# Designing a nanobody against a MarR family protein, edit by edit

Some protein surfaces ask for one kind of chemistry. This one asks for several at once. The target is a MarR family protein from the archaeon Haladaptatus, or possibly one domain of it; proteins in this family typically bind DNA and regulate transcription. The site has a greasy patch formed by L16, I18, M28, L62 and L67. Around it sit charges of both signs: the acids D64 and D65 on one side, and the bases R15, R61 and K81 close by. A binder has to fill the patch without putting the wrong charge, or no charge, at its edges.

Target sequence: MHTERDDSESLPEARLHIEEGTNGRRAMAFLAANDGHAFTRSEIRDGTGISDGSIGSVLTRLADDGLLEHRGQYWTLSVEKMDEIDSEALLAELREEWNEGW

The binder is a nanobody, a single antibody domain that makes contact mainly through three loops, CDR1, CDR2 and CDR3. Residues are numbered sequentially along the chain, not by an antibody scheme.

Starting binder sequence: DVQLVESGGGLVNPGGSLRLSCAASGRTSNVLRYGWFRQAPGKEREFVVAINALDFTMDAVSLEGRFTISRDNAKNTVYLQINSLRPEDTAVYYCASLLYDDDSDDDDPAHYSYWGQGTLVTVSS

The two are predicted to dock like this:
């Protein structure tokens, strides 16, 4: 067994994959389509259609994984994380899905 | 307090496929991500793939999509599927887990990595 404190906040060049039809993908798509803006939980819930019972855990899980930042009542995509990974193609795909009626 | 045991390594032919398993036990509910890393002789340990609590996955761009992570929560087991094996894939493969420090009293909780002992994959040249 080997255990070490992990203070690393960066990965090597890596691609992020998100399964279609999940609440996590819907939340990411909403935020990617509105990049540069921060939203409250209620605004994201209303924009995505994610249920009131699910929205809190989705946002918390994404923030725990470092994909979102949560400051006060507002949530946004982590600019630092999106710059660390090879995210451009995925973000473009998510924006198109949102614009096409997701 | 997560224990990880890898299995499934061995000698394989180029072009073949192999599935590695990682049995997890302990405080698995605190795991933020599971990952696979590898270390070839004389080289630094490198990232291969990872999976988070929402089943988002990541893979190293340099591996050209040949490596896929999955998991079975009922068995607390994480898998690595390796396809189109090449001699340069010869390495010890490590399963890893990332947990947050839930014993911290401060506002900046630390993360800890737990590692298995590794399983050797050898691709004949």

In the starting design, CDR2 does much of the work. The binder's F56 sits in the greasy patch, while T57 and D59 pair with the target strand that runs from A14 to H17. In CDR1, R33 faces the target's D65. CDR3 lies along the start of the target chain, near R5 and D6.

Every structure and every outcome here is computed, not measured in a lab. Each design is compared with the running best, and an edit is carried forward only if it is predicted to bind better.

## D59Q

The first edit is in CDR2, where D59 becomes glutamine. With D59Q, binding weakens in the prediction, and by a large margin. In the starting design, D59 pairs backbone to backbone with the target's R15, forms a salt bridge with the same residue and hydrogen-bonds to H17. The model finds no reliable placement for the variant, so its contacts can't be compared. Glutamine is close to aspartate in character but carries no charge, so the lost attraction to R15 is a likely reason. D59 stays.

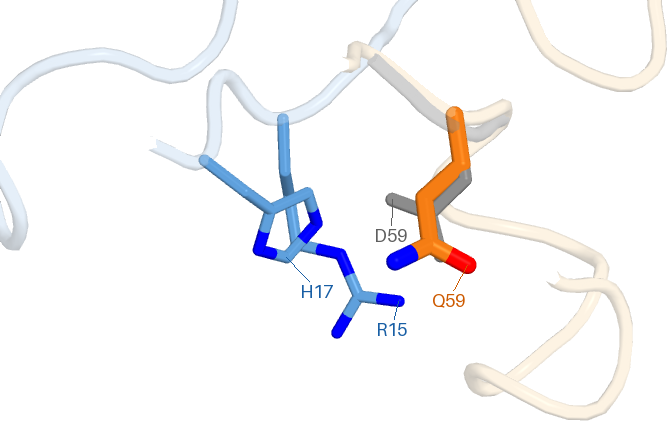
D59Q laid onto the earlier design's pose, with the old side chain in gray, the new one in orange and the target's R15 and H17 in blue. Throughout, dashed lines are the polar contacts of just the one model drawn; the discussion ignores those that don't recur across predictions.

## H111K

The next design changes CDR3, replacing H111 with lysine. The H111K variant's predicted binding to the target outperforms the running best, by a plain margin. The contacts don't explain why. H111 had a backbone-to-backbone hydrogen bond with the target's D6, and K111 shows no lasting contact at all; A53 also loses its packing against R61. One possibility is that the lysine's positive charge is drawn to the acidic start of the target chain, even without a fixed partner. K111 is carried forward.

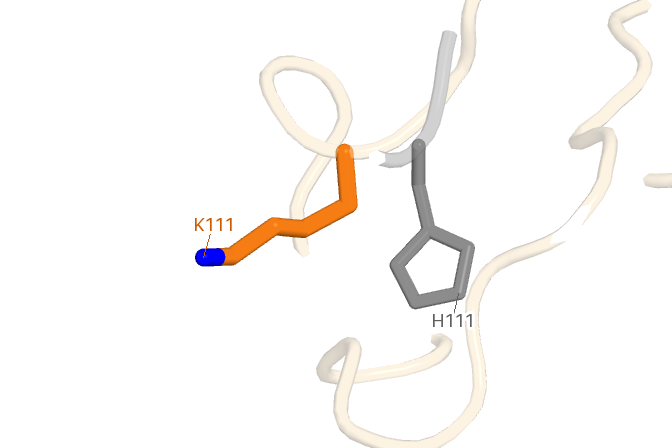
H111K, with the old binder laid onto the new pose and no target residue close enough to be drawn.

## T57E

Back in CDR2, T57 becomes glutamate. Once T57E is made, the interaction with the target is expected to be badly undermined. In the running best, T57 makes a backbone-to-backbone hydrogen bond with the target's H17. With glutamate there, the model can't settle on a way for the two proteins to meet. The lost contact belongs to the backbone, so the side chain probably does its harm indirectly: glutamate is larger than threonine and brings a negative charge. T57 stays.

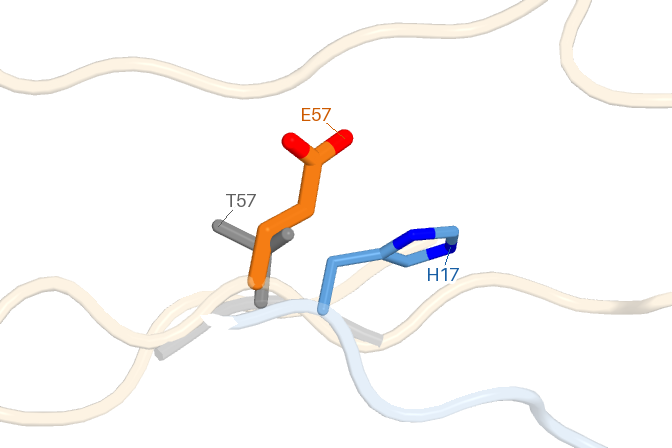
T57E laid onto the earlier design's pose, with the target's H17.

## D59F

This design returns to D59 and replaces it with phenylalanine. Note: D59F is expected to weaken the complex with the target, and severely. In the running best, D59 holds R15 through both its backbone and its charge, hydrogen-bonds to H17 and also packs against it. The variant has no dependable modelled pose. Phenylalanine is greasy and uncharged, so it can't replace the salt bridge to R15, which is also what glutamine lacked here. D59 stays again.

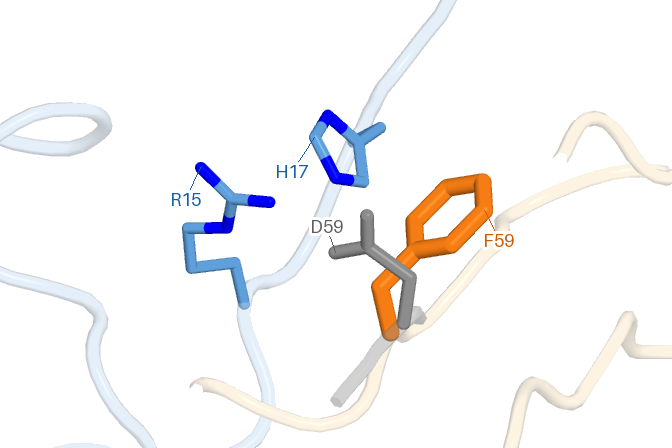
D59F laid onto the earlier design's pose, with the target's R15 and H17.

## L32I

In CDR1, L32 becomes isoleucine, a side chain with the same atoms arranged differently. What the L32I variant does to predicted binding, relative to the running best, is improve it by a large margin. L32 made only marginal contact with the target's D64, whereas I32 packs against both D64 and D65. Other contacts appear too: A53 packs on R61, L54 reaches V58, and K111 hydrogen-bonds to the backbone of D64. The branched side chain may simply fit this spot better, though such a small change leaves the size of the gain only partly explained. I32 joins K111 in the running best.

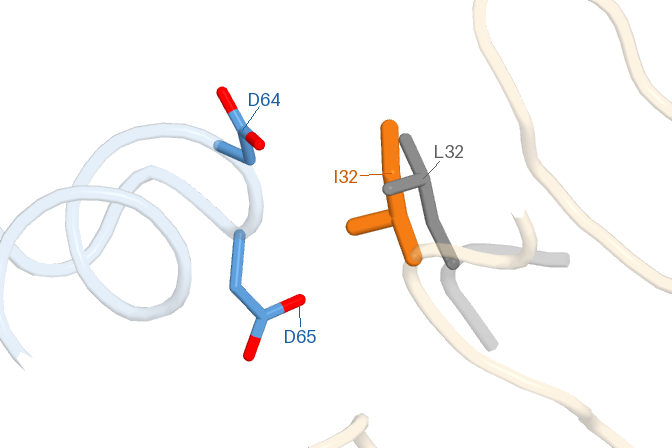
L32I beside the target's D64 and D65.

## K111L

Now the lysine at 111 in CDR3 is swapped for leucine. When introduced into this binder, K111L is predicted to impair binding to the target, by a plain margin. In the running best, K111 pairs with D6 through its backbone, packs against it, and hydrogen-bonds through its side chain to the backbone of D64. L111 keeps no steady contact. The whole pose also shifts, and contacts from R45, F47 and L98 to the start of the target chain disappear. Leucine has neither a charge nor a hydrogen-bonding group, which probably matters beside so many acids. K111 stays.

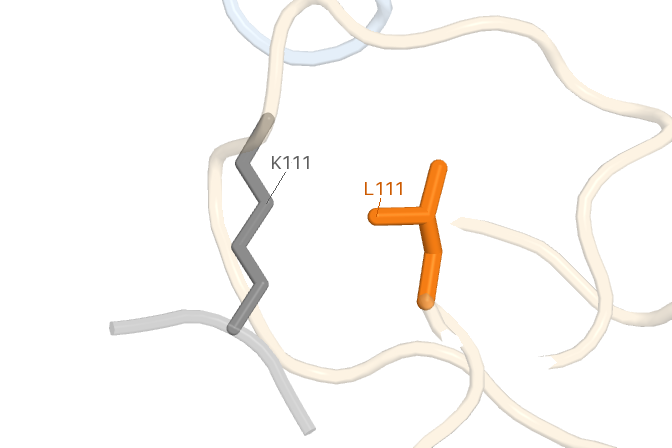
K111L, with the old binder laid onto the new pose and no target residue close enough to be drawn.

## R33H

In CDR1, R33 becomes histidine. The R33H variant's binding to the target underperforms the running best by a wide margin, according to the prediction. R33 forms salt bridges with the target's E9 and D65 and hydrogen-bonds to the backbone of D65, despite having the like-charged K81 nearby. H33 keeps only a hydrogen bond to D65. The pose moves as well, and I32 no longer packs on D65. Histidine is shorter than arginine and often uncharged, so a weaker hold on the acids is the likely cause. R33 stays.

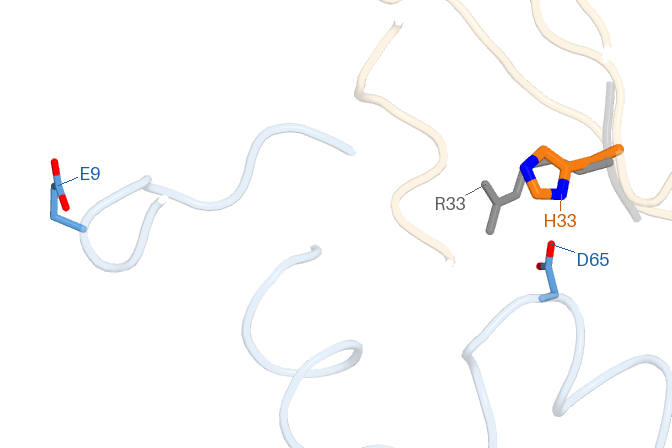
R33H beside the target's E9 and D65.

## F56Y

At the center of CDR2, F56 becomes tyrosine, which adds a single hydroxyl group to the ring. With F56Y, predicted binding weakens greatly. F56 packs against L16, I18, G24, M28, L62 and L67 of the target. Y56 gains hydrogen bonds to T22 and to the backbone of G24 and R25, but loses its packing on L16, M28 and L67. The new polar contacts evidently don't make up for this in the model, perhaps because a hydroxyl is poorly suited to such a greasy pocket. F56 stays.

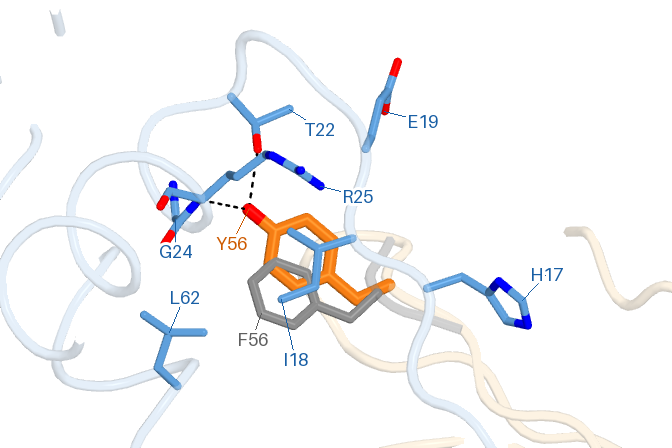
F56Y with the target's H17, I18, E19, T22, G24, R25 and L62.

## M58I

Two positions along CDR2, M58 becomes isoleucine. Once M58I is made, the interaction with the target is undermined, and the predicted loss is large. M58 packs on the target's L11, L16 and I85. I58 still packs on L16 and I85, and adds A14 and R15 while giving up L11. At this position alone, the exchange looks almost even. The pose shifts, however, and R45, F47 and L98 lose contacts elsewhere. Isoleucine is shorter and stiffer than methionine, which may be what disturbs the fit, but the contacts don't settle it. M58 stays for now.

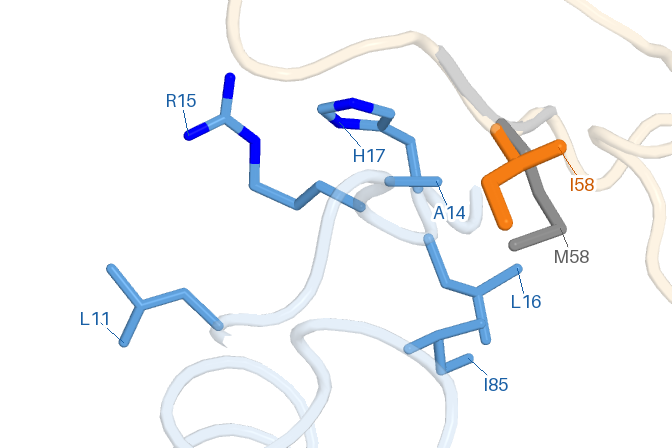
M58I with the target's L11, A14, R15, L16, H17 and I85.

## Y100R

In CDR3, Y100 becomes arginine. Note: Y100R is expected to weaken the complex with the target, by a plain margin. Y100 packs on the target's D64. R100 still packs there and adds a salt bridge with the same residue, so on local contacts alone it looks like a gain. Against that, R45 loses its salt bridge with E4, L54 its contact with V58, and L98 its contact with D6. The aromatic ring may be worth more here than another positive charge, but the contacts don't show this directly. Y100 stays.

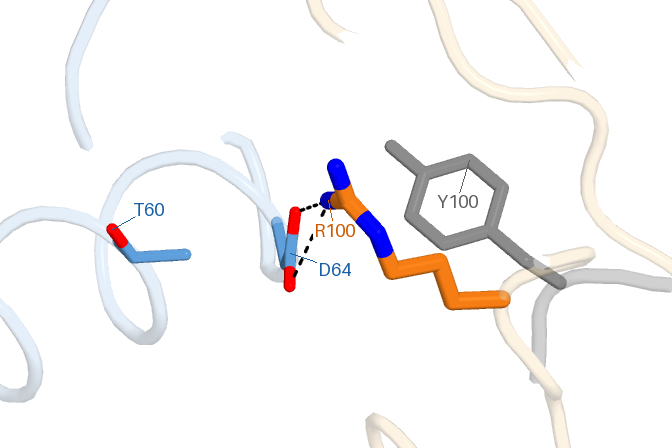
Y100R with the target's T60 and D64.

## M58Y

Position 58 in CDR2 is edited again, this time from methionine to tyrosine. When introduced into this binder, M58Y improves predicted binding to the target, by a plain margin. The residue gives up L11 and I85 but still packs on L16, and it now both packs on D65 and hydrogen-bonds to it. D59 also packs on H17. There are costs: I32 loses D65, R45 loses E4 and L54 loses V58. Tyrosine combines a greasy ring with a polar hydroxyl, which plausibly suits a spot between a leucine and an acid. Y58 is carried forward with I32 and K111.

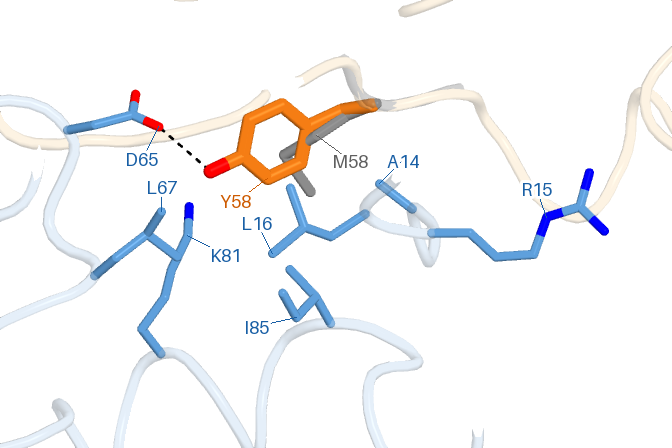
M58Y with the target's A14, R15, L16, D65, L67, K81 and I85.

## R33K

CDR1's R33 is now replaced by lysine. The R33K variant's predicted binding to the target parallels the running best. R33 forms a salt bridge with D65 and hydrogen-bonds to that residue's backbone. K33 keeps the salt bridge but not the hydrogen bond, and it too sits near the like-charged K81. Y58 picks up packing on K81 and I85. The shared positive charge is probably what keeps the two designs level. With no gain to justify the change, R33 stays.

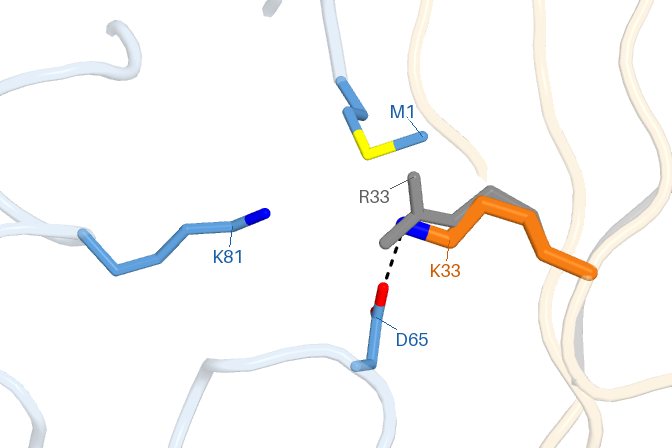
R33K with the target's M1, D65 and K81.

## D59F, now beside Y58

D59F is tried once more, since its neighbor at 58 has changed from methionine to tyrosine. What the edit does to predicted binding, relative to the running best, is reduce it by a large margin. D59 still holds R15 by backbone and charge, and still bonds to and packs on H17. With phenylalanine, the model again fails to place the binder with any certainty. The new neighbor doesn't rescue the edit, which fits the inference that R15 needs a negative charge opposite it. D59 stays.

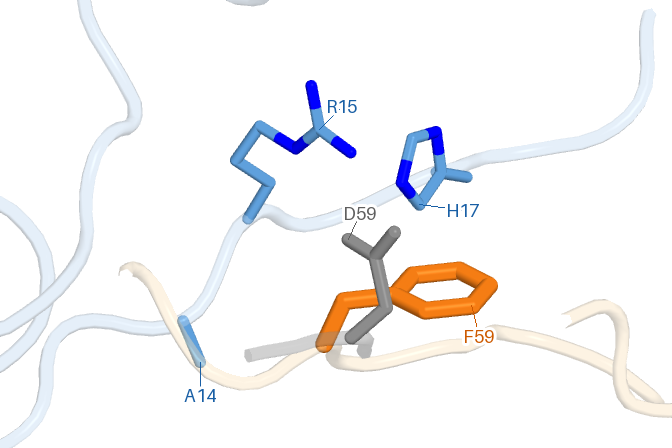
D59F laid onto the earlier design's pose, with the target's A14, R15 and H17.

## D105S

In CDR3, D105 becomes serine, removing one charge from a run of aspartates. With D105S, binding holds steady in the prediction. Neither D105 nor S105 makes a lasting contact with the target, so the result is unsurprising: this part of the loop seems to contribute little directly. D105 stays.

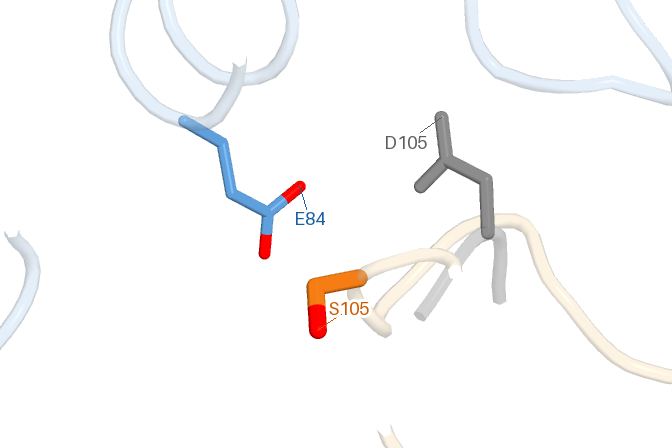
D105S, with the old binder laid onto the new pose, near the target's E84.

## T57P

T57 in CDR2 now becomes proline. Once T57P is made, the interaction with the target is expected to be severely undermined. T57's contact is the backbone-to-backbone hydrogen bond with H17, and the variant has no trustworthy modelled pose. Proline stiffens the backbone and removes a hydrogen that other residues can use for bonding, so a disturbed strand pairing is a reasonable guess. T57 stays.

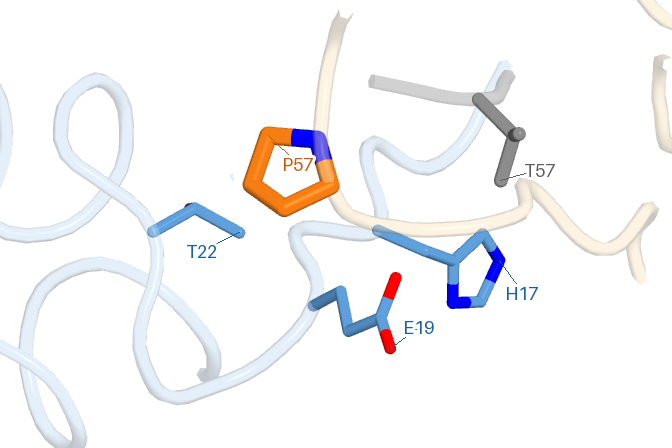
T57P laid onto the earlier design's pose, with the target's H17, E19 and T22.

## R33W

Finally, R33 in CDR1 becomes tryptophan. The R33W variant's predicted binding to the target falls far short of the running best. W33 packs on D65, but the salt bridge and the hydrogen bond to that residue's backbone are gone. Y58 turns away from D65 as well, and packs on A14, R15 and I85 instead. A large aromatic ring can't answer an acid's charge the way arginine or lysine can, which probably explains much of the loss. R33 stays.

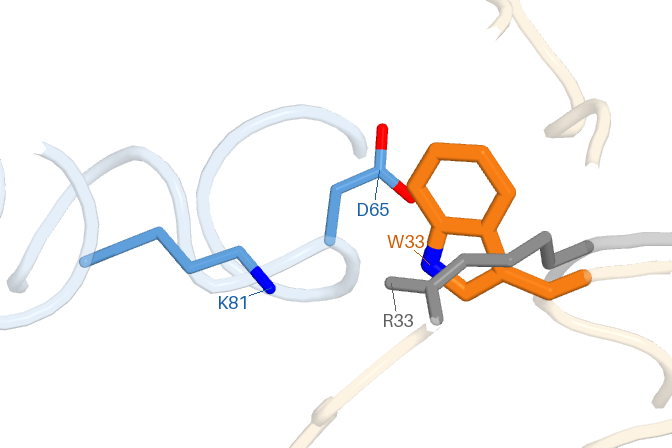
R33W with the target's D65 and K81.

## The best design

The overall best is the running best that came out of M58Y. It differs from the starting binder by L32I/M58Y/H111K and is predicted to bind far better than that binder, with a confidently modelled interface.

Final binder sequence: DVQLVESGGGLVNPGGSLRLSCAASGRTSNVIRYGWFRQAPGKEREFVVAINALDFTYDAVSLEGRFTISRDNAKNTVYLQINSLRPEDTAVYYCASLLYDDDSDDDDPAKYSYWGQGTLVTVSS

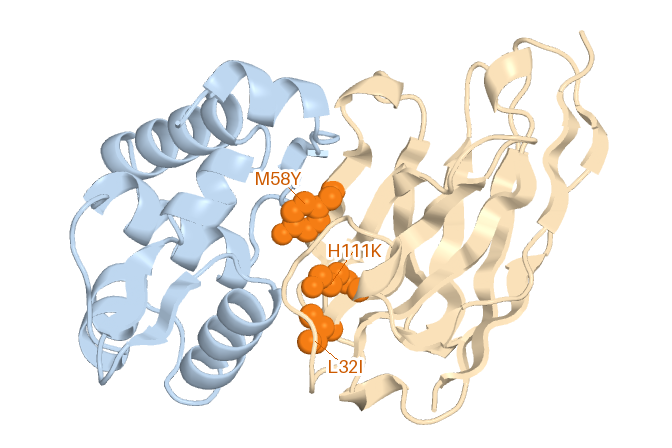
The whole final complex, target in pale blue and binder in pale orange, with the side chains that differ from the start shown as orange spheres.

## What this target wants from a binder

The predictions favor a binder that matches each part of the site with its own chemistry. In the greasy patch around L16, I18, M28, L62 and L67, they favor a purely hydrophobic aromatic ring, as F56 provides; even one added hydroxyl is costly.

Along the target strand, they favor a negative charge at 59 to hold R15. Both uncharged replacements fail there, one polar and one greasy. Next to it, position 57 pairs with H17 through its backbone, and threonine is the only residue tried that keeps the pairing. Glutamate and proline are both best avoided.

Facing D65, position 33 wants a positive charge. Arginine and lysine are predicted to do equally well, while histidine and tryptophan fall far behind. Position 58 does best with tyrosine, which can touch both L16 and D65; methionine is workable and isoleucine is poor.

Other lessons are less certain. Isoleucine at 32 is clearly preferred to leucine, though the contacts only partly say why. Lysine at 111 beats both histidine and leucine, perhaps through its charge near the target's acids, but its contacts come and go between models. At 100, tyrosine is favored over arginine, a reminder that an added salt bridge doesn't guarantee a better complex. Position 105, which touches nothing, looks free to change.